User: A tryptophan in the C-terminal helix of a CBS domain-containing protein sits amid a hydrophobic patch with charged edges. How does this 64-residue minibinder meet that site?

Target: MGCARGRTAVPSARRRKSPMTTAKDIMHSGARWIPAHETLDRAAQLMREHNVGALPVSANGDSDRMVGIITDRDIVVGCVAKGHDPAKVTAGDLAQGTPRWIEAEADVDAVLEEMQTHRIRRLPVVENKKLVGMISEADLAQHLTEEQIAGWAEKVYARG

Starting binder: MSIAKRILQAPPKEAGRMLSELVRKNGLEPIEKELEGMSEEERERFLFLYSLIYLKVRRRRRRR

The two are predicted to dock like this:
């Protein structure tokens, strides 16, 4: 009398090992582009409407291609403080530097290293070549424990 | 050995506790001269860590 048992199913409750937090787990989803030709007062309105401090800047508005990032600080320091009119300066005028981003599946250490090394306060997250979210320092603080944050610091210091 | 360097060199659990205690009790004032004496790279790294822990501690303090 044989008992034909199928293969024991691997429990699906093991969808992640505890230390493998990813960029996708940390991010705020639903990132919003602003077209390079759009004005800074419109950028500020979008920032207020969506409660964000940074917007990735697209070349053509509906493109997935990022050409830069602008922040609320850029608008204040780079436009208003200079006496310029935010209705006449564009997001493309202020976007500077080479855009940096991270893959959705990157682990938390990669996120921390990218943000610290390049002094990025808000990091775009990309999946399948599309912008899917943004990581802020507040997102890191909310999702990571003190031990996880300190553990990354130890690894960086040890390499040093 | 200075406070910030001790934190950077400690095992993760101890470093996290030390950094949290610094945020809660002292802030950056007691280590301002240590920070000024650090290389820019070390200072930026420490301040990044401090800012993340500050955000965590402040959120919890607000809910007490």
């Amino acid at each position: 009398m044989g008992c034909a048992r199928g293969r024991t199913a691997v429990p699906s409750a093991r969808r992640r090992k505890s230390p493998m937090t990813t960029a996708k787990d940390i991010m705020h989803s639903g990132a919003r582009w602003i077209p390079a030709h759009e004005t800074l007062d419109r950028a500020a309105q979008l920032m207020r409407e969506h409660n964000v401090g940074a917007l990735p800047v697209s070349a053509n508005g509906d493109s997935d291609r990022m050409v830069g990032i602008i922040t609320d600080r850029d608008i204040v320091v780079g436009c208003v403080a200079k006496g310029h009119d935010p209705a006449k300066v564009t997001a493309g005028d202020l976007a500077q530097g080479t855009p940096r981003w991270i893959e959705a599946e990157a682990d938390v250490d990669a996120v921390l290293e990218e943000m610290q090394t390049h002094r990025i306060r808000r990091l775009p997250v990309v999946e399948n070549k599309k912008l899917v979210g943004m990581i802020s320092e507040a997102d890191l603080a909310q999702h990571l424990t003190e031990e996880q944050i300190a553990g990354w610091a130890e690894k960086v210091y040890a390499r040093g | 050995m200075s406070i910030a360097k001790r934190i950077l060199q400690a095992p993760p659990k101890e470093a996290g506790r030390m950094l949290s205690e610094l945020v809660r009790k002292n802030g950056l004032e007691p280590i301002e001269k240590e920070l000024e004496g650090m290389s820019e790279e070390e200072r930026e790294r420490f301040l990044f860590l401090y800012s993340l822990i500050y955000l965590k501690v402040r959120r919890r303090r607000r809910r007490r």

Reply: Mostly through its fourth helix. Binder residues Phe48 and Leu49 lie against that tryptophan, the target's Trp152, while Leu52 and Lys56 reach neighboring parts of the site. Helices 1 and 2 add contacts along the target's C-terminal helix. All the structures and effects here are model predictions, untested by experiment.

Residues numbered above 100 belong to the target, and every swap is in the binder. Each trial is compared with the template, meaning the best design so far.

User: What does Leu52Ile, in helix 4, do?

Reply: It is predicted to strengthen binding. Leucine touches the target's Glu137, Leu140 and Ile149; isoleucine keeps Leu140 and Ile149 but trades Glu137 for Ala141. Branching closer to the backbone seems to put the same hydrophobic bulk in more uniformly nonpolar company. Ile52 enters the template.

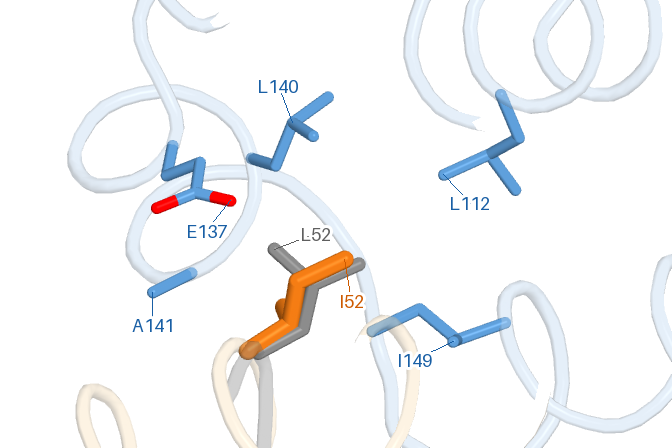
Leu52Ile near Glu137, Leu140, Ala141 and Ile149, with the old side chain gray, the new one orange and target residues blue. Only one of the repeated predictions is pictured each time, with dashes for its possible hydrogen bonds; only those that persist from model to model count as bonds in the text.

User: And the same swap a turn along, Leu55Ile?

Reply: That is expected to hurt badly. Leu55 rests against the target's Glu137, and with isoleucine the binder has no reliable placement. Leucine's reach or its greater preference for helices may matter here, and it stays.

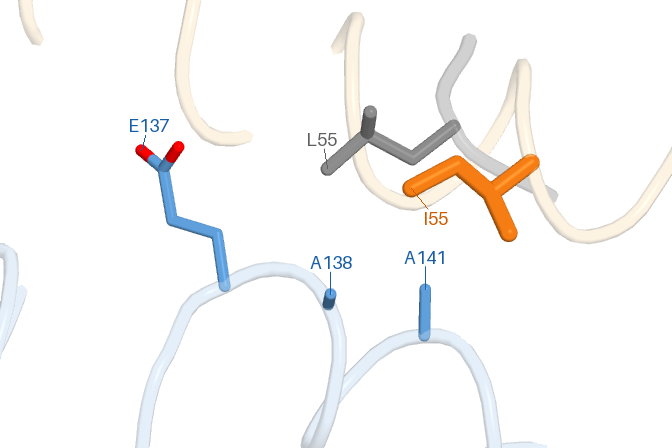
Leu55Ile beside target residues Glu137, Ala138 and Ala141.

User: What about Pro12Glu in helix 2?

Reply: The design is far less likely to bind, by the model. Proline sits against the target's Glu147, Gly151 and Glu154. The variant gives no dependable structure, but repulsion between the new carboxylate and those glutamates is a plausible cause.

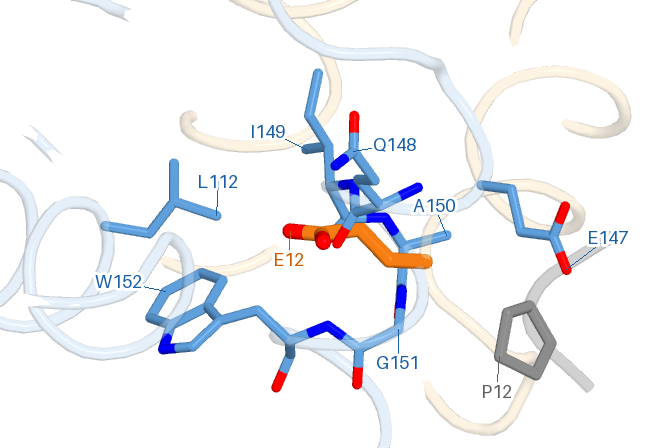
Pro12Glu laid onto the template's pose, near target residues Glu147, Ala150 and Gly151.

User: Suppose Ser20Tyr in helix 2 comes with Phe48Asn in helix 4.

Reply: The pair is predicted to be strongly deleterious. Ser20 hydrogen-bonds to the target's Glu146, and Phe48 nestles among Leu112, Met115, Gln116 and Trp152. No convincing complex emerges after the swaps. A small, polar asparagine probably covers that largely nonpolar pocket poorly, though either swap could be responsible.

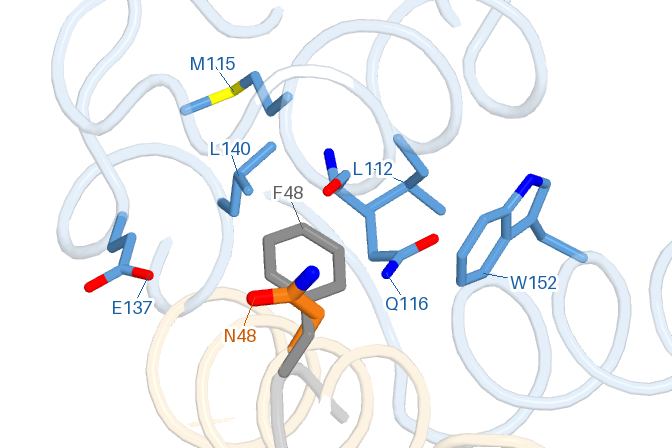
Phe48Asn overlaid on the template's pose, among target residues Leu112, Met115, Gln116 and Trp152.

User: How does Glu40Ile, early in helix 4, fare?

Reply: It is predicted to weaken binding greatly. Glu40 only grazes the target's Arg119 in this template, yet the variant cannot be placed with confidence. Lost charge attraction might contribute, but so light a contact hardly explains the size of the drop.

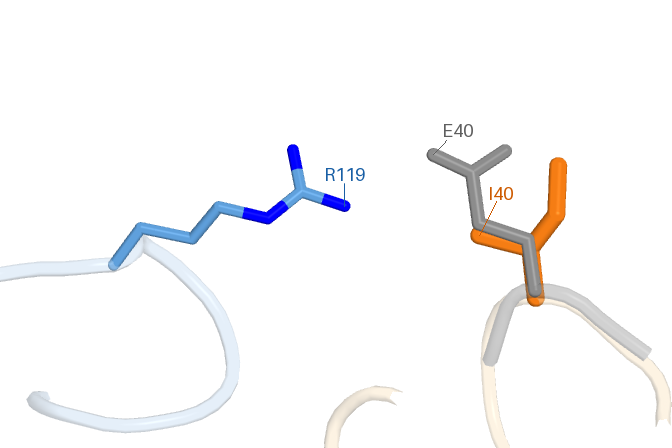
Glu40Ile superimposed on the template's pose, beside the target's Arg119.

User: What happens with Lys13Tyr in helix 2 and Lys56Val in helix 4?

Reply: Together they are expected to hurt severely. Lys13 lies against the target's Glu147. Lys56 hydrogen-bonds to the backbone of Ala141 and Leu144 and runs alongside Thr145 and Glu146. A valine side chain cannot make such bonds, but the variant's binding mode is uncertain and the swaps' effects cannot be separated.

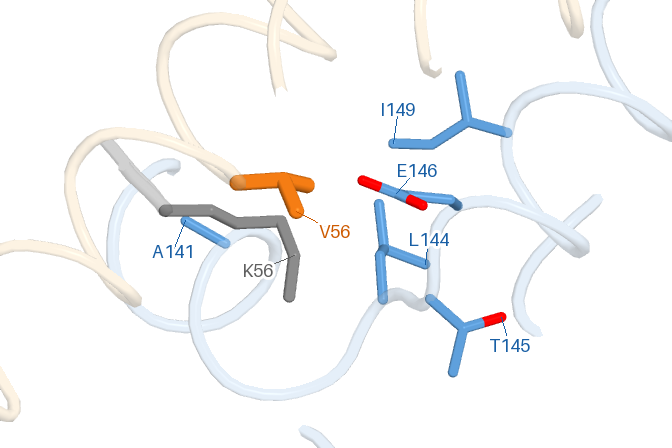
Lys56Val with target residues Ala141, Leu144, Thr145 and Glu146.

User: And Pro12His?

Reply: By the model, binding becomes much less likely. Proline's fit against the target's Glu147, Gly151 and Glu154 gives way to no trustworthy arrangement. Glycine lets a neighboring helix approach closely, which may suit a compact proline better than a larger histidine.

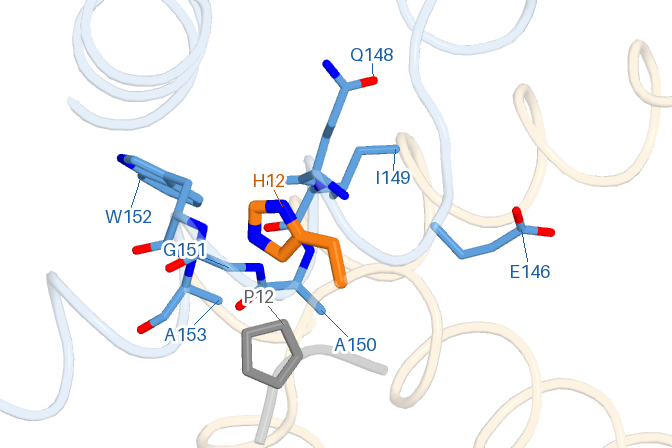
Pro12His laid onto the template's pose, near target residues Ala150, Gly151 and Trp152.

User: What does Leu8Ile do in helix 1?

Reply: It is predicted to be highly deleterious. Leu8 leans on the target's Tyr157, and the isoleucine variant finds no clear position. Branching next to the backbone could disturb that contact or the binder's own helix.

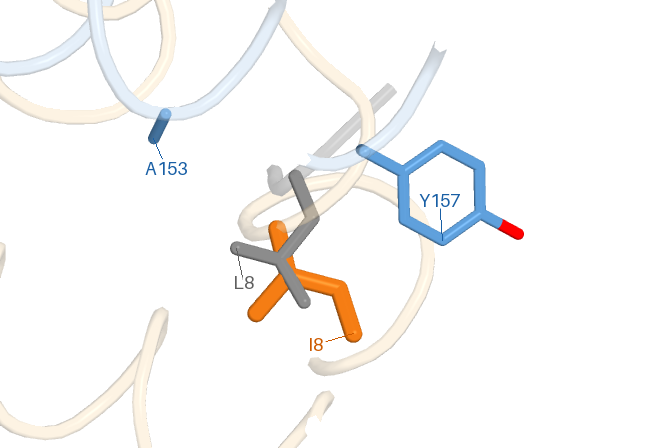
Leu8Ile overlaid on the template's pose, with target residues Ala153 and Tyr157.

User: How about Lys56Asn alone?

Reply: A large weakening of binding is predicted, with no credible docking. Asparagine can donate hydrogen bonds, but it is uncharged and probably too short to reach the backbone of the target's Ala141 and Leu144 as lysine does.

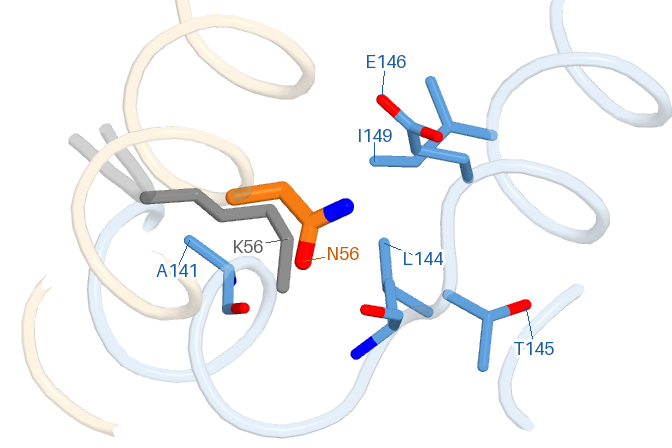
Lys56Asn near target residues Ala141, Leu144 and Glu146.

User: What comes of Glu41Gly in helix 4?

Reply: It is expected to hurt a great deal. Glu41 merely brushes the target's Gln116, and the variant's placement is unresolved, so contacts explain little. Glycine's flexibility may destabilize the helix that bears most of the interface.

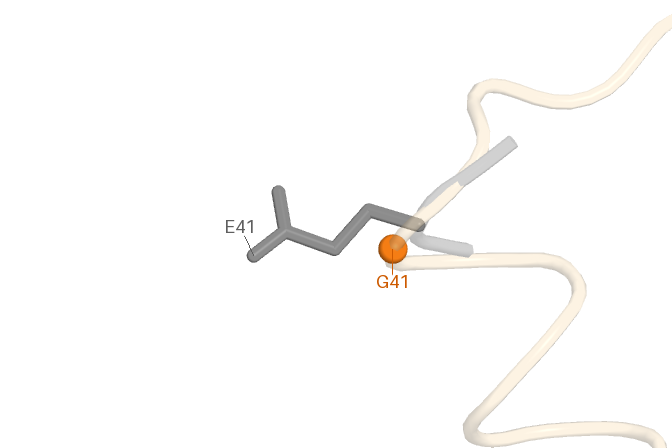
Glu41Gly laid onto the template's pose, with no target residue close enough to draw.

User: And Lys13Asn with Phe48Trp?

Reply: This design is much less likely to bind, by the model. Lys13 normally meets the target's Glu147 and Phe48 the pocket beside Trp152; their replacements have no dependable contacts. Tryptophan may be too bulky there, although the swap at position 13 could also be at fault.

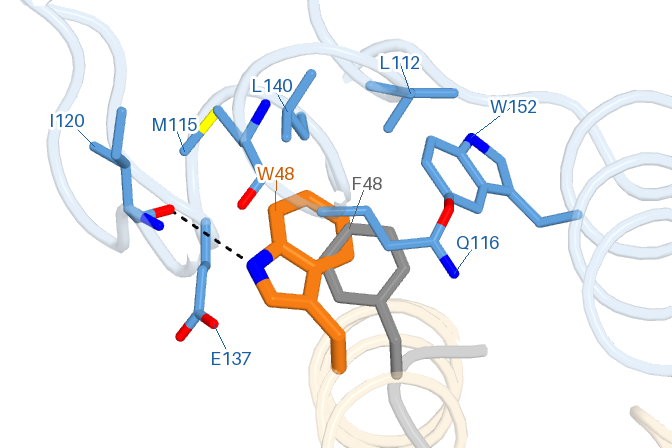
Phe48Trp among target residues Leu112, Met115, Gln116 and Trp152.

User: What about Phe48Met by itself?

Reply: That swap is predicted to weaken binding sharply, leaving the complex ill defined. Methionine is hydrophobic but flexible, so the pocket formed by the target's Leu112, Met115, Gln116 and Trp152 seems to favor phenylalanine's flat, rigid ring.

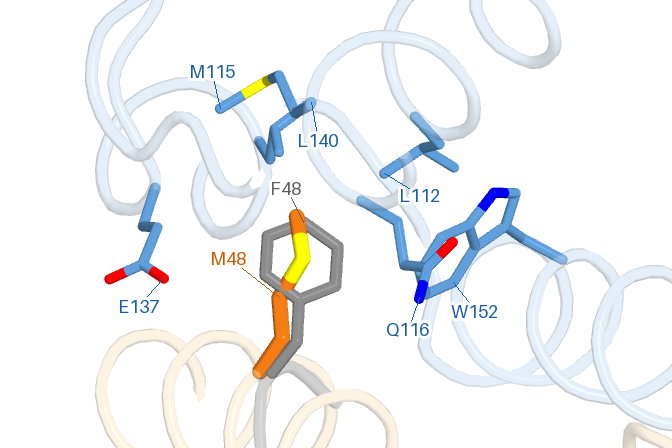
Phe48Met with target residues Leu112, Met115, Leu140 and Trp152.

User: How do Glu44Gln and Lys56Tyr, both in helix 4, turn out?

Reply: They are predicted to be very deleterious. Glutamine lacks the charge for Glu44's salt bridge to the target's Arg119, and tyrosine is unlikely to reproduce Lys56's bonds to the target backbone. No reliable complex appears, and neither swap can be singled out. The template still carries only Leu52Ile.

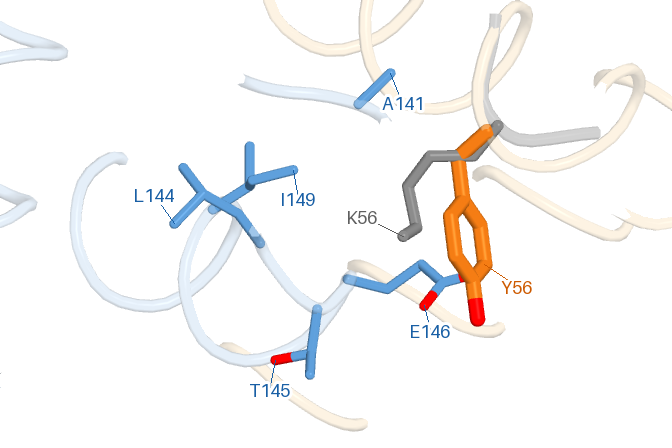
Lys56Tyr superimposed on the template's pose, near target residues Ala141, Leu144 and Glu146.

User: What does Ser51Arg do in the same helix?

Reply: It is expected to help. Serine scarcely reaches the target's Glu137, whereas arginine forms a salt bridge with it and lies against Arg121. That brings like charges close, and the binder's Glu44 loses its salt bridge to Arg119, but the new contacts apparently outweigh those costs. Arg51 joins Ile52 in the template.

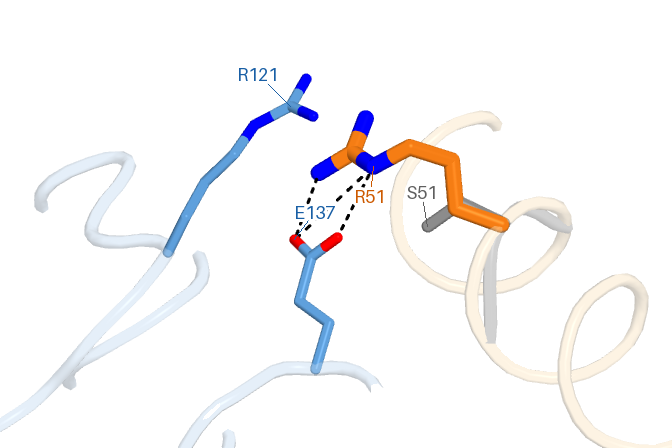
Ser51Arg with target residues Arg121 and Glu137.

User: And Gln9Asp in helix 1?

Reply: It is predicted to weaken binding. Glutamine both touches and hydrogen-bonds to the target's Tyr157. Aspartate keeps the touch but loses the bond, perhaps because it is shorter. The binder's Arg45 also loses contact with Trp152. Gln9 stays.

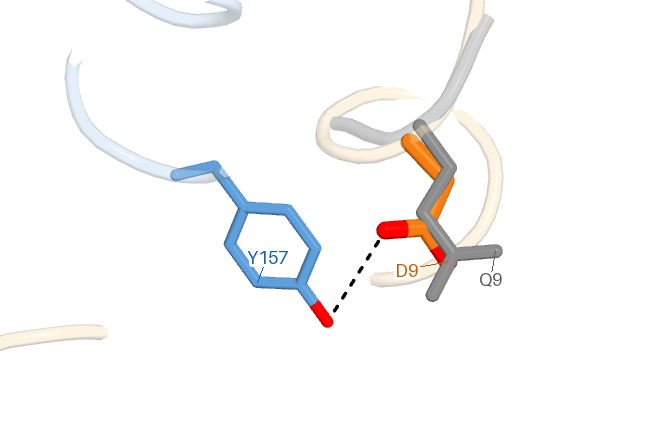
Gln9Asp beside the target's Tyr157.

User: What is the outcome for Lys56Ala?

Reply: Binding is far less likely, by the model. Alanine still touches the target's Ala141, but the hydrogen bonds to the Ala141 and Leu144 backbone vanish, along with the Thr145 and Glu146 contacts. As with asparagine, this suggests that the position depends on lysine's length and charged tip.

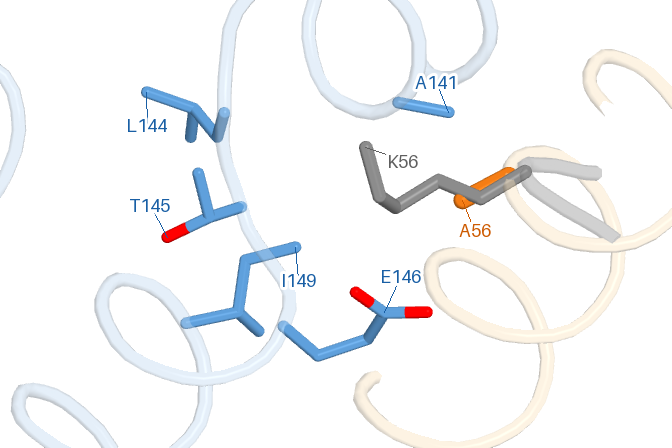
Lys56Ala with target residues Ala141, Leu144, Thr145 and Glu146.

User: How does Pro12His behave on the present template?

Reply: It is again expected to hurt, though less drastically. Histidine keeps proline's contacts with the target's Ala150, Gly151 and Glu154, adds Glu147 and hydrogen-bonds to Glu154. Meanwhile, the binder's Arg45 parts from Trp152 and Leu49 from Ile149. The local gains may come at the expense of helix 4's fit, and Pro12 remains.

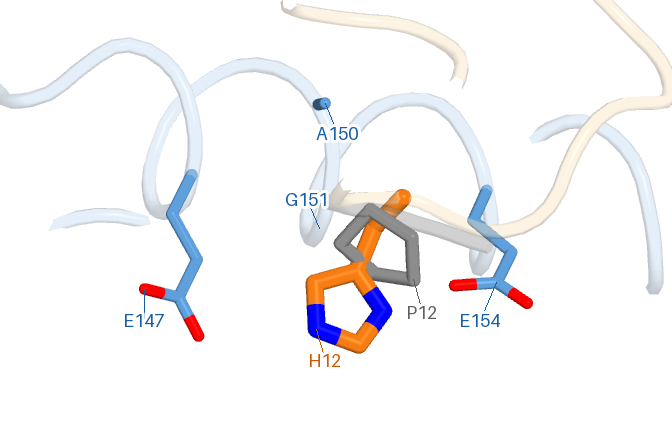
Pro12His near target residues Glu147, Ala150, Gly151 and Glu154.

User: What about a trial of Leu8Ala with Phe48Tyr?

Reply: The combination is predicted to be strongly deleterious. Ala8 contacts the target's Tyr157, which Leu8 only skims in this template. Tyr48 keeps Met115 and Gln116, meets Glu137 and hydrogen-bonds to the backbone of Ile120, but leaves Leu112, Leu140 and Trp152.

The binder's Ile53 gains contact with Ile149, while the polar links from Gln9 to Tyr157, Ser20 to Glu146 and Glu40 to Arg119 disappear. The hydroxyl may draw the ring out of its pocket, but this trial does not isolate it. Neither swap is kept.

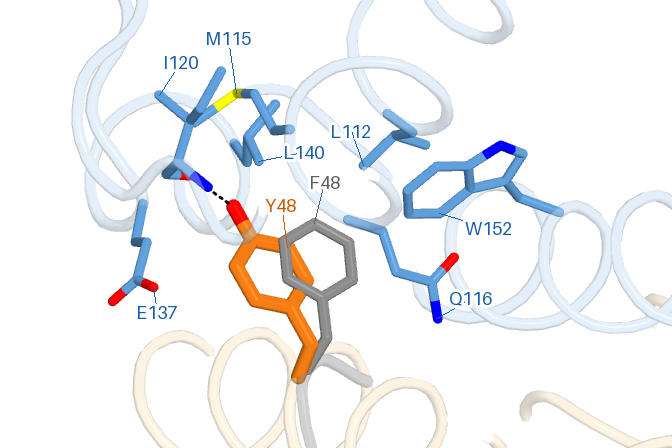
Phe48Tyr among target residues Met115, Gln116, Ile120, Glu137 and Trp152.

User: And Arg45Leu with Ile53Met, both in helix 4?

Reply: That design is more likely to bind, by the model. Leu45 retains arginine's contacts with the target's Gln116, Trp152 and Val156 and adds Ala153 and Tyr157. Met53 touches Glu146, as isoleucine does. The binder's Glu42 now meets and hydrogen-bonds to Tyr157, while Ser20 loses its bond to Glu146. Leucine plausibly suits this mostly nonpolar surface better than arginine, but the credit belongs to the pair, and both enter the template.

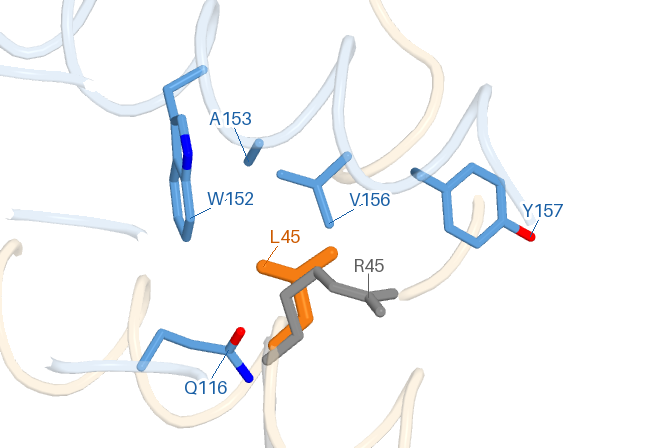
Arg45Leu with target residues Gln116, Trp152, Ala153, Val156 and Tyr157.

User: Which design is best overall?

Reply: The one carrying Arg45Leu, Ser51Arg, Leu52Ile and Ile53Met. By the model, it is far more likely to bind than the starting design, and its interface is predicted with confidence.

Final binder: MSIAKRILQAPPKEAGRMLSELVRKNGLEPIEKELEGMSEEERELFLFLYRIMYLKVRRRRRRR

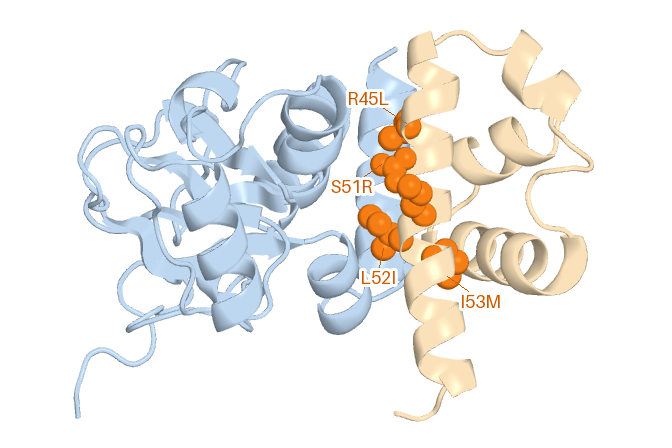
The whole final complex, with the target pale blue, the binder pale orange and side chains that differ from the start as orange spheres.

User: So what does this target want from a binder?

Reply: The predictions favor a helix with a precisely shaped hydrophobic face: phenylalanine at 48 in the pocket beside the target's Trp152, isoleucine at 52 against Leu140, Ala141 and Ile149, and leucine at 55. Leucine at 45 and methionine at 53 are favored as a pair.

Around that face, they favor polar side chains long enough to reach their partners: lysine at 56 for the backbone of Ala141 and Leu144, arginine at 51 for Glu137, glutamate at 40 near Arg119, and glutamine at 9 for Tyr157. A compact proline at 12 appears to suit the surface around Gly151.

They disfavor shortening Lys56 or Gln9, replacing Phe48's ring with a flexible chain, glutamate or histidine at 12, isoleucine at 8, 40 or 55, and glycine at 41. Extra hydrogen bonds seem a poor trade when contact with the target's hydrophobic patch is lost along the way.